The target is a bacterial DUF1616 domain-containing protein, possibly a single domain of it.

Target sequence: MGILNEDKKAEDYPTRAAVNDTISFYVTVGNHLKRDLSFQVQVKRGNKDTKLAPDVPTNGSLDFIVGNFTISNREDWISQKLNISFSQIGENQIIITELWQIKNNIPEFYTKLWVRLNITN

Starting minibinder sequence: ETYDIEVTPGEIVEIDLDPDADENNPSMIRVKIIDDEDDYAYVEIIVYYGGNTYPKTVKVPKNKKKTVSVSINGDDKIIIKVKVN

Modelled complex:
Amino acid sequence: MGILNEDKKAEDYPTRAAVNDTISFYVTVGNHLKRDLSFQVQVKRGNKDTKLAPDVPTNGSLDFIVGNFTISNREDWISQKLNISFSQIGENQIIITELWQIKNNIPEFYTKLWVRLNITN
Amino acid sequence: ETYDIEVTPGEIVEIDLDPDADENNPSMIRVKIIDDEDDYAYVEIIVYYGGNTYPKTVKVPKNKKKTVSVSINGDDKIIIKVKVN
Repeated sequence: MGILNEDKKAEDYPTRAAVNDTISFYVTVGNHLKRDLSFQVQVKRGNKDTKLAPDVPTNGSLDFIVGNFTISNREDWISQKLNISFSQIGENQIIITELWQIKNNIPEFYTKLWVRLNITN
Repeated sequence: ETYDIEVTPGEIVEIDLDPDADENNPSMIRVKIIDDEDDYAYVEIIVYYGGNTYPKTVKVPKNKKKTVSVSINGDDKIIIKVKVN
């Protein structure tokens, strides 16, 4: 799984944005299972009080879900351009992308990535 | 800065980058094997730095070291030498 900036690079993520301004990004998924991967991506927002442990779902504000998709073993996927905004000023606001694997029509948390930024006027 | 890491299937290796980091904002290198074949493995490397996550997946031949460069912000890079056991 990867997060790409607006230029489709896994680096130089924005460090600030204005309140209600659109922040654009992309998500990538590579299938290294020895079978088809069915998945969805959950996009959440967090703040300075959000606890981020790598192996558990974030208890943050769910913004939207991208999916469901199926990709073959050894294939890569890149999302459409995704947009998010924050309605409150604050330091340490967080964009969280969670990969959920779909097994028997049930989403199971797999992994997550995140980026932090400051929201200003 | 350069880090030497050996990883075994089923193991997660975590290298602490800042022992004073807040638990809500980890600073570390996390490495695991995500696909283990006879002659090579795919290794997932996630660098947690400056409040962000920087993932990279690399194909590493068995019994060899592979040098991986993870770009973070600006011209800054973290260099990781990975060996799969």

None of these binders has been made or assayed, so every structure and every effect on binding is a computed prediction.

The first design carries N52D, and the result is a predicted loss. In strand 5 of the binder, Asn52 rests against target Tyr13 and Val115 and hydrogen-bonds to the backbone of target Arg116. Aspartate keeps all of these contacts, so they do not explain the loss, although a new charge beside nonpolar groups may be costly. Asn52 stays.

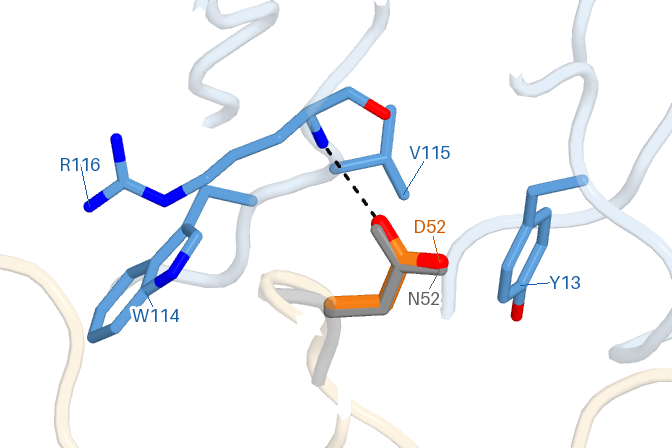
N52D beside target Tyr13, Val115 and Arg116, with the old side chain in gray, the new one in orange and target residues in blue. Dashes in these pictures mark polar contacts in a single prediction; a bond that most other predictions lack is treated as absent in the text.

Combining N24T with Y42F gives a predicted gain. In a binder loop, Thr24 lies against target Asp49 and Thr50 where asparagine met Lys51, and keeps its backbone hydrogen bond to target Arg116. Nearby, binder Glu23 picks up target Lys51 and pairs backbones with target Leu52, which binder Pro26 also reaches. In strand 4, Phe42 retains target His32 but lets go of Arg74. A better-seated loop may explain the gain, though neither mutation is tried alone. Both are carried forward.

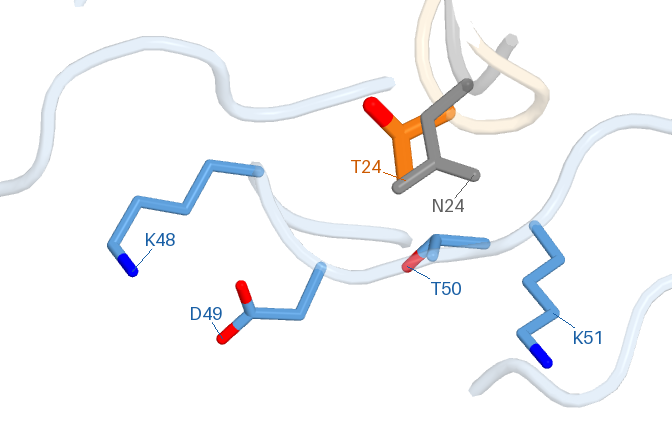
N24T with target Asp49, Thr50 and Lys51.

N25S and Y54G together bring a large predicted loss. Beforehand, the binder's loop residue Asn25 leans on target Arg116, and its Tyr54 on target Tyr13. The variant cannot be placed reliably on the target, so its contacts are unknown. Glycine removes an aromatic ring and may also loosen strand 5. Neither mutation is kept.

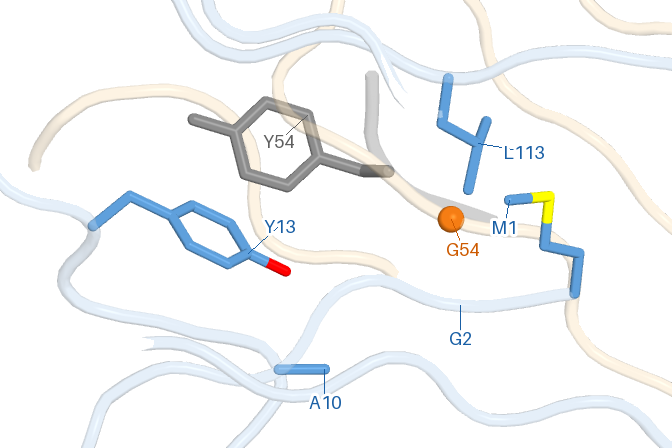
Y54G with target Ala10, Tyr13 and Leu113.

The next design combines D35S, Y40F, T53I and S71Q, for a large predicted loss. In strand 5, Ile53 still touches target Leu113 and Trp114, but the hydrogen bonds from threonine's backbone and hydroxyl to the Trp114 backbone are gone. In strand 3, Ser35 meets target His32, giving up Leu33 and a salt bridge to Arg74. Binder positions 40 and 71 lose only glancing contacts. Broken strand pairing is a plausible cause, and the set is discarded.

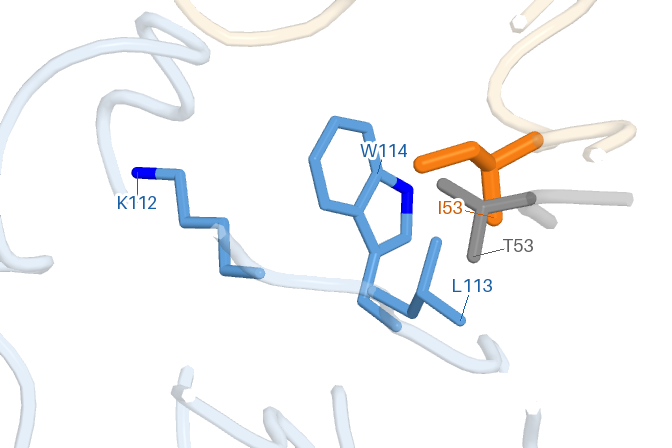
T53I with target Lys112, Leu113 and Trp114.

D35Q alone leaves predicted binding essentially unchanged. Glutamine preserves the contact with target Leu33 but, being neutral, cannot form aspartate's salt bridge to target Arg74. That bridge therefore seems to contribute little. The best design so far retains Asp35.

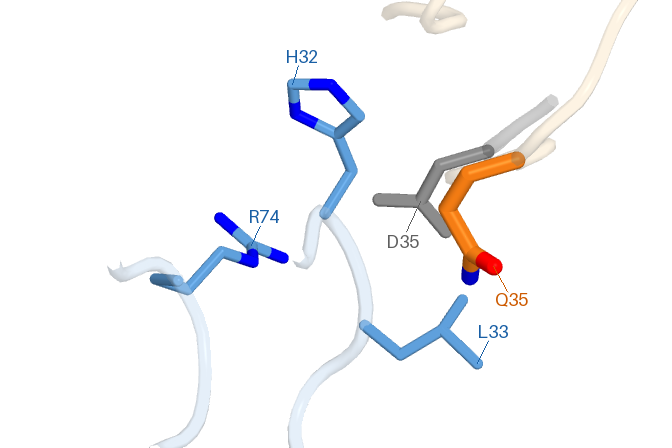
D35Q with target His32, Leu33 and Arg74.

A predicted gain follows from I72M, in strand 6. Whereas Ile72 has no lasting contact with the target, Met72 forms a backbone-to-backbone hydrogen bond with target Asp12, and the backbone of binder Gly74 also bonds to that residue. Because the new bonds come from the main chain, the flexible, unbranched methionine probably helps by letting this segment settle against the target loop. The mutation is kept.

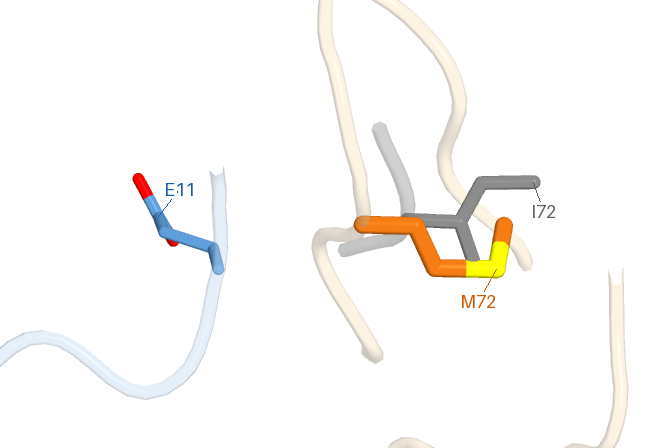
I72M with target Glu11.

With R30W, the predicted loss is large. Arg30, in strand 3, lies along target Pro54 and forms a salt bridge with target Asp55. Tryptophan holds neither contact, and the bond between binder Met72 and target Asp12 also disappears, although binder Pro55 now touches target Met1. This site appears to suit a long, positively charged side chain better than a rigid ring, and Arg30 remains.

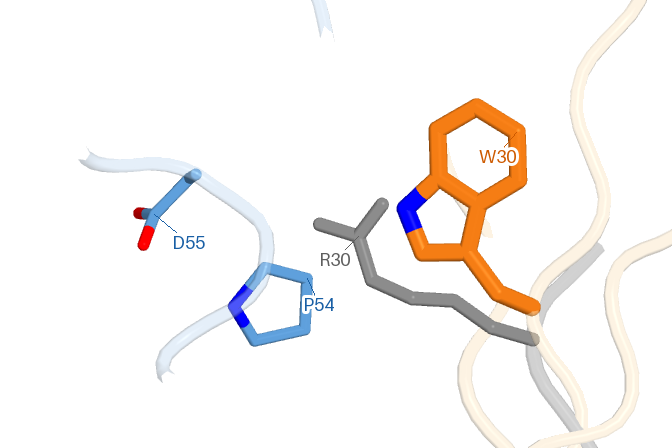
R30W with target Pro54 and Asp55.

A design bearing R30I, I34V, I46V and N73E shows a large predicted loss and is dropped. In the best design so far, Arg30 pairs with target Asp55, Ile34 touches target His32, Ile46 touches target Leu113, and Asn73 hydrogen-bonds to the backbone of target Asp12 and Tyr13. No dependable binding arrangement emerges for the variant. Removing a positive charge, shortening nonpolar side chains and placing an acid near target Asp12 could each contribute.

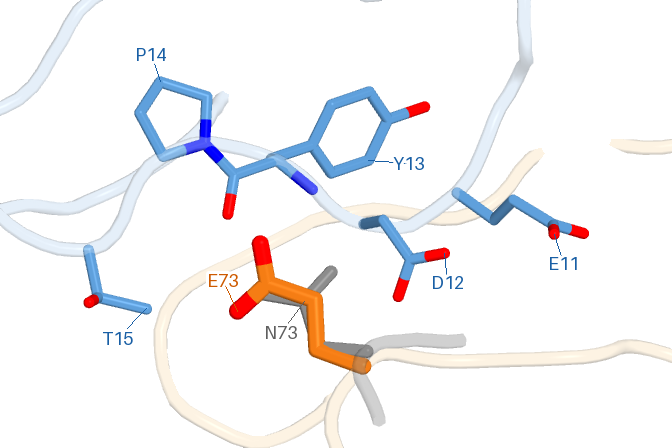
N73E, with the variant laid onto the earlier design's pose, beside target Glu11, Asp12 and Tyr13.

Pairing Y54P with G74D produces a large predicted loss. Binder Tyr54 ordinarily sits against target Tyr13, while the loop backbone at Gly74 bonds to target Asp12. The variant's position is too uncertain to assign new contacts. Proline fits poorly within a strand, and aspartate may strain the loop or repel target Asp12. Both original residues stay.

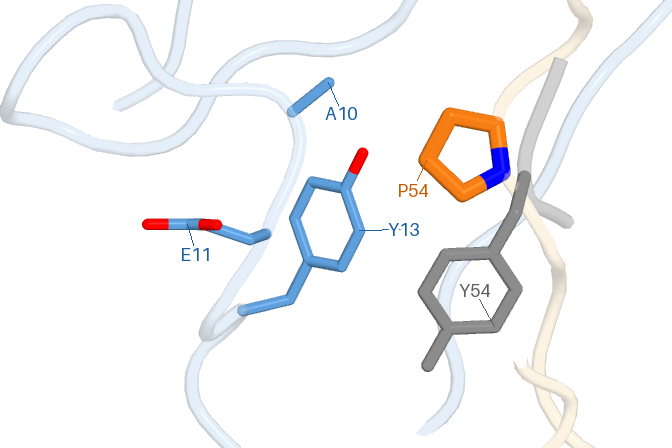
Y54P with target Ala10, Glu11 and Tyr13.

For N25D, P26Y, E37D and N73G, the outcome is a large predicted loss. Some contacts grow: Asp25 forms a salt bridge with target Arg116, and Tyr26 extends to target Ala53 and Pro54 and bonds to the Leu52 backbone. However, binder Glu23 in the same loop loses its hold on target Lys51 and Leu52. Asp37 keeps a salt bridge to target Arg74 but not Lys34, and Gly73 lacks asparagine's bonds to target Asp12 and Tyr13. These costs apparently outweigh the additions, and nothing is carried forward.

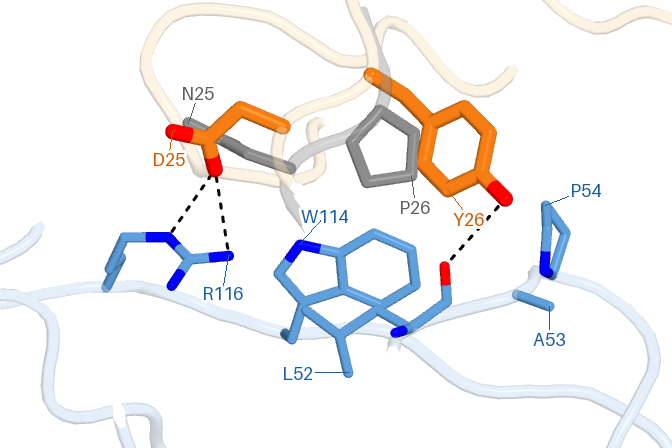
P26Y and N25D with target Leu52, Pro54, Trp114 and Arg116.

Y54M with M72K registers a predicted loss. Met54 does not maintain tyrosine's contact with target Tyr13, and Lys72 gives up the backbone pairing with target Asp12. The effect spreads, as binder Asn52 leaves target Tyr13 and binder Asn73 leaves target Asp12. Either mutation could be loosening the grip on this target loop, and neither is retained.

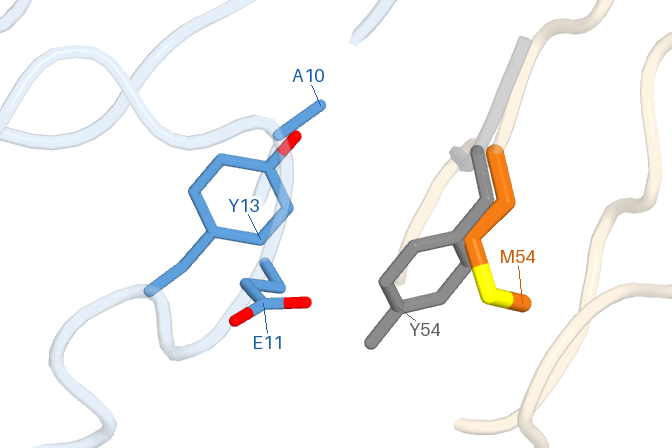
Y54M with target Ala10, Glu11 and Tyr13.

Introducing D22T, D35Y, P55A and S71R yields a predicted gain. Tyr35 trades the salt bridge to target Arg74 for broad contact with target His32, Leu33 and Lys34, whose ring and hydrocarbon surfaces suit an aromatic side chain. Arg71 lies against the acidic target Glu11, which serine only grazed. Ala55 keeps proline's contact with target Leu113 and may make strand 5 more regular, while the backbone of binder Gly51 gains a bond to target Trp114. Thr22, in a loop, stays off the interface. The credit cannot be divided, and all four enter the best design so far.

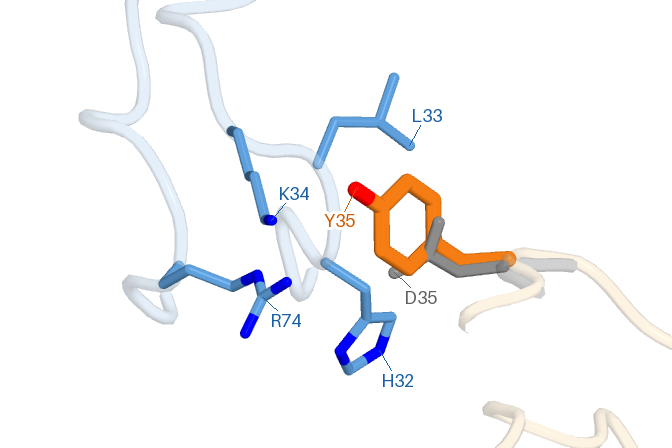
D35Y with target His32, Leu33, Lys34 and Arg74.

P9E, Y40D, I46Q and T53G add up to a large predicted loss. Gly53 preserves backbone pairing with target Trp114 but has no side chain to bond to it or to cover it and Leu113. In strand 4, Gln46 exchanges nonpolar contact with target Leu113 for a hydrogen bond to Thr111, and Asp40 loses tyrosine's bond to target Arg74. Binder position 9 has no stable contact either way. Poorer coverage of target Leu113 may be responsible, and the design is set aside.

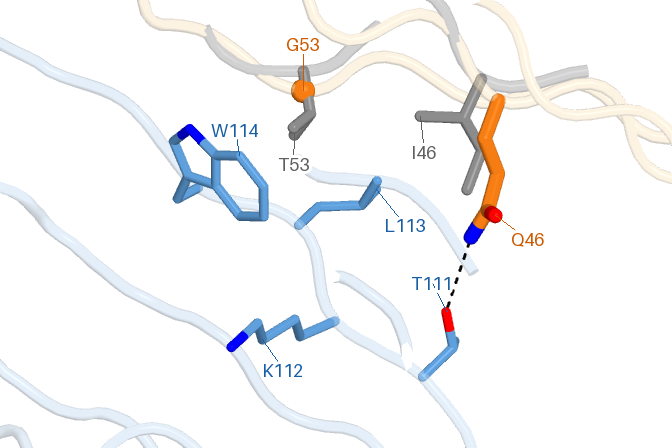
T53G and I46Q with target Thr111, Leu113 and Trp114.

The design with T53V and R71K incurs a predicted loss. Valine matches threonine's shape and keeps both the nonpolar contacts and the strand pairing, but lacks the hydroxyl that bonds to the backbone of target Trp114. Lys71 still touches target Glu11. Elsewhere, binder Arg30 slips off target Pro54, and binder Ile46 off target Leu113. The missing hydroxyl is a likely, though unproven, cause. Thr53 and Arg71 remain.

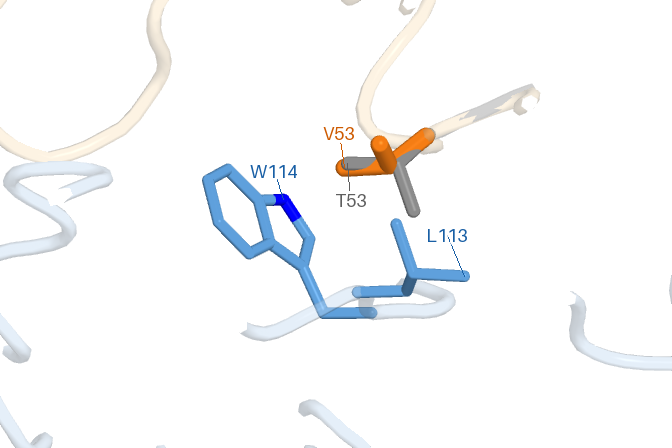
T53V with target Leu113 and Trp114.

Together, R30I, Y48I, T53V and T57Y lead to a large predicted loss. Ile30 touches target Pro54 but cannot form the salt bridge to Asp55, and Ile48 in strand 4 keeps target Trp114 but no longer reaches Pro54. Val53 again lacks the hydroxyl bond, while Tyr57 in strand 5 leaves target His32 to bond to the backbone of target Met1. With so many contacts altered, no single mutation can be blamed, and none is adopted.

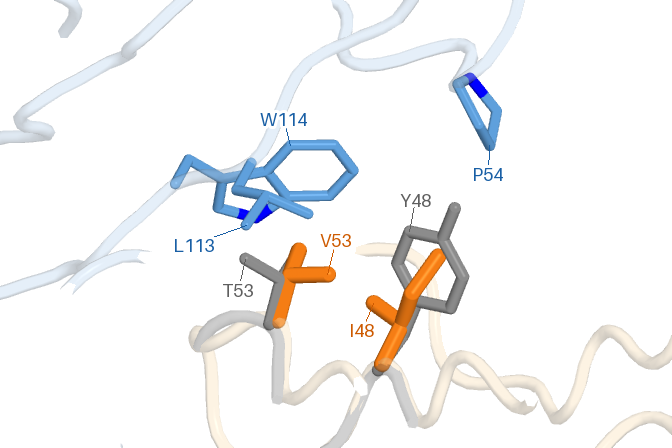
T53V and Y48I with target Pro54, Leu113 and Trp114.

E37D is predicted to be about neutral. From its binder loop, Glu37 forms salt bridges with target Lys34 and Arg74, whereas the shorter aspartate only brushes Lys34. Binder Tyr35 gains a hydrogen bond to target Lys34 and binder Phe42 meets target Arg74, which may compensate, or the bridges may simply matter little. Glu37 is retained.

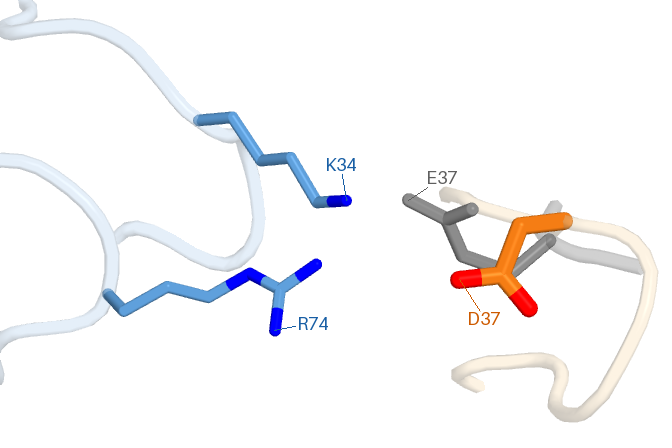
E37D with target Lys34 and Arg74.

The best design overall carries D22T, N24T, D35Y, Y42F, P55A, S71R and I72M. It shows a large predicted gain over the start, and its interface is modelled with confidence.

Final sequence: ETYDIEVTPGEIVEIDLDPDATETNPSMIRVKIIYDEDDYAFVEIIVYYGGNTYAKTVKVPKNKKKTVSVRMNGDDKIIIKVKVN

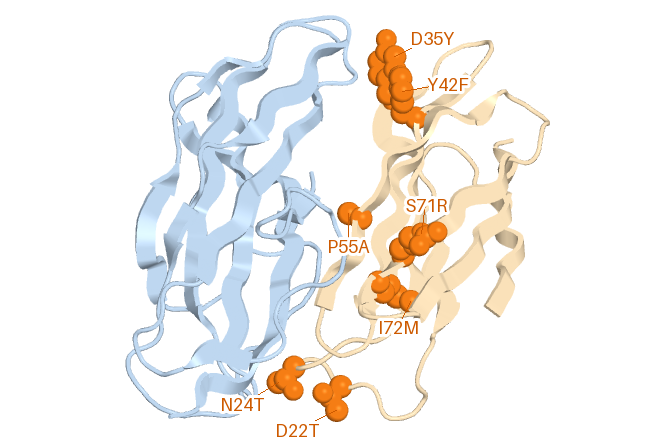
The whole final complex, with the target in pale blue, the binder in pale orange and side chains that differ from the start as orange spheres.

Against this target, the predictions favor a binder whose strand 5 pairs with the backbone of target Trp114. Threonine suits binder position 53, offering both nonpolar contact and a hydroxyl bond, flanked by a neutral Asn52 and an aromatic Tyr54 against target Tyr13. Binder Ile46, Tyr48 and Ala55 supply nonpolar cover for target Leu113, Trp114 and Pro54. Around this core, the favored features are a positive Arg30 facing target Asp55, an aromatic Tyr35 over target His32 to Lys34, and a loop containing Glu23 and Thr24 seated on target Asp49 to Leu52. Binder Met72, Asn73 and Gly74 secure target Asp12 through hydrogen bonds.

Single mutations argue against aspartate at binder position 52 and tryptophan at position 30. Every design that replaces binder Thr53, Tyr54, Ile46 or Asn73 also shows a predicted loss, though always alongside other mutations. By contrast, the salt bridges from binder positions 35 and 37 each appear dispensable.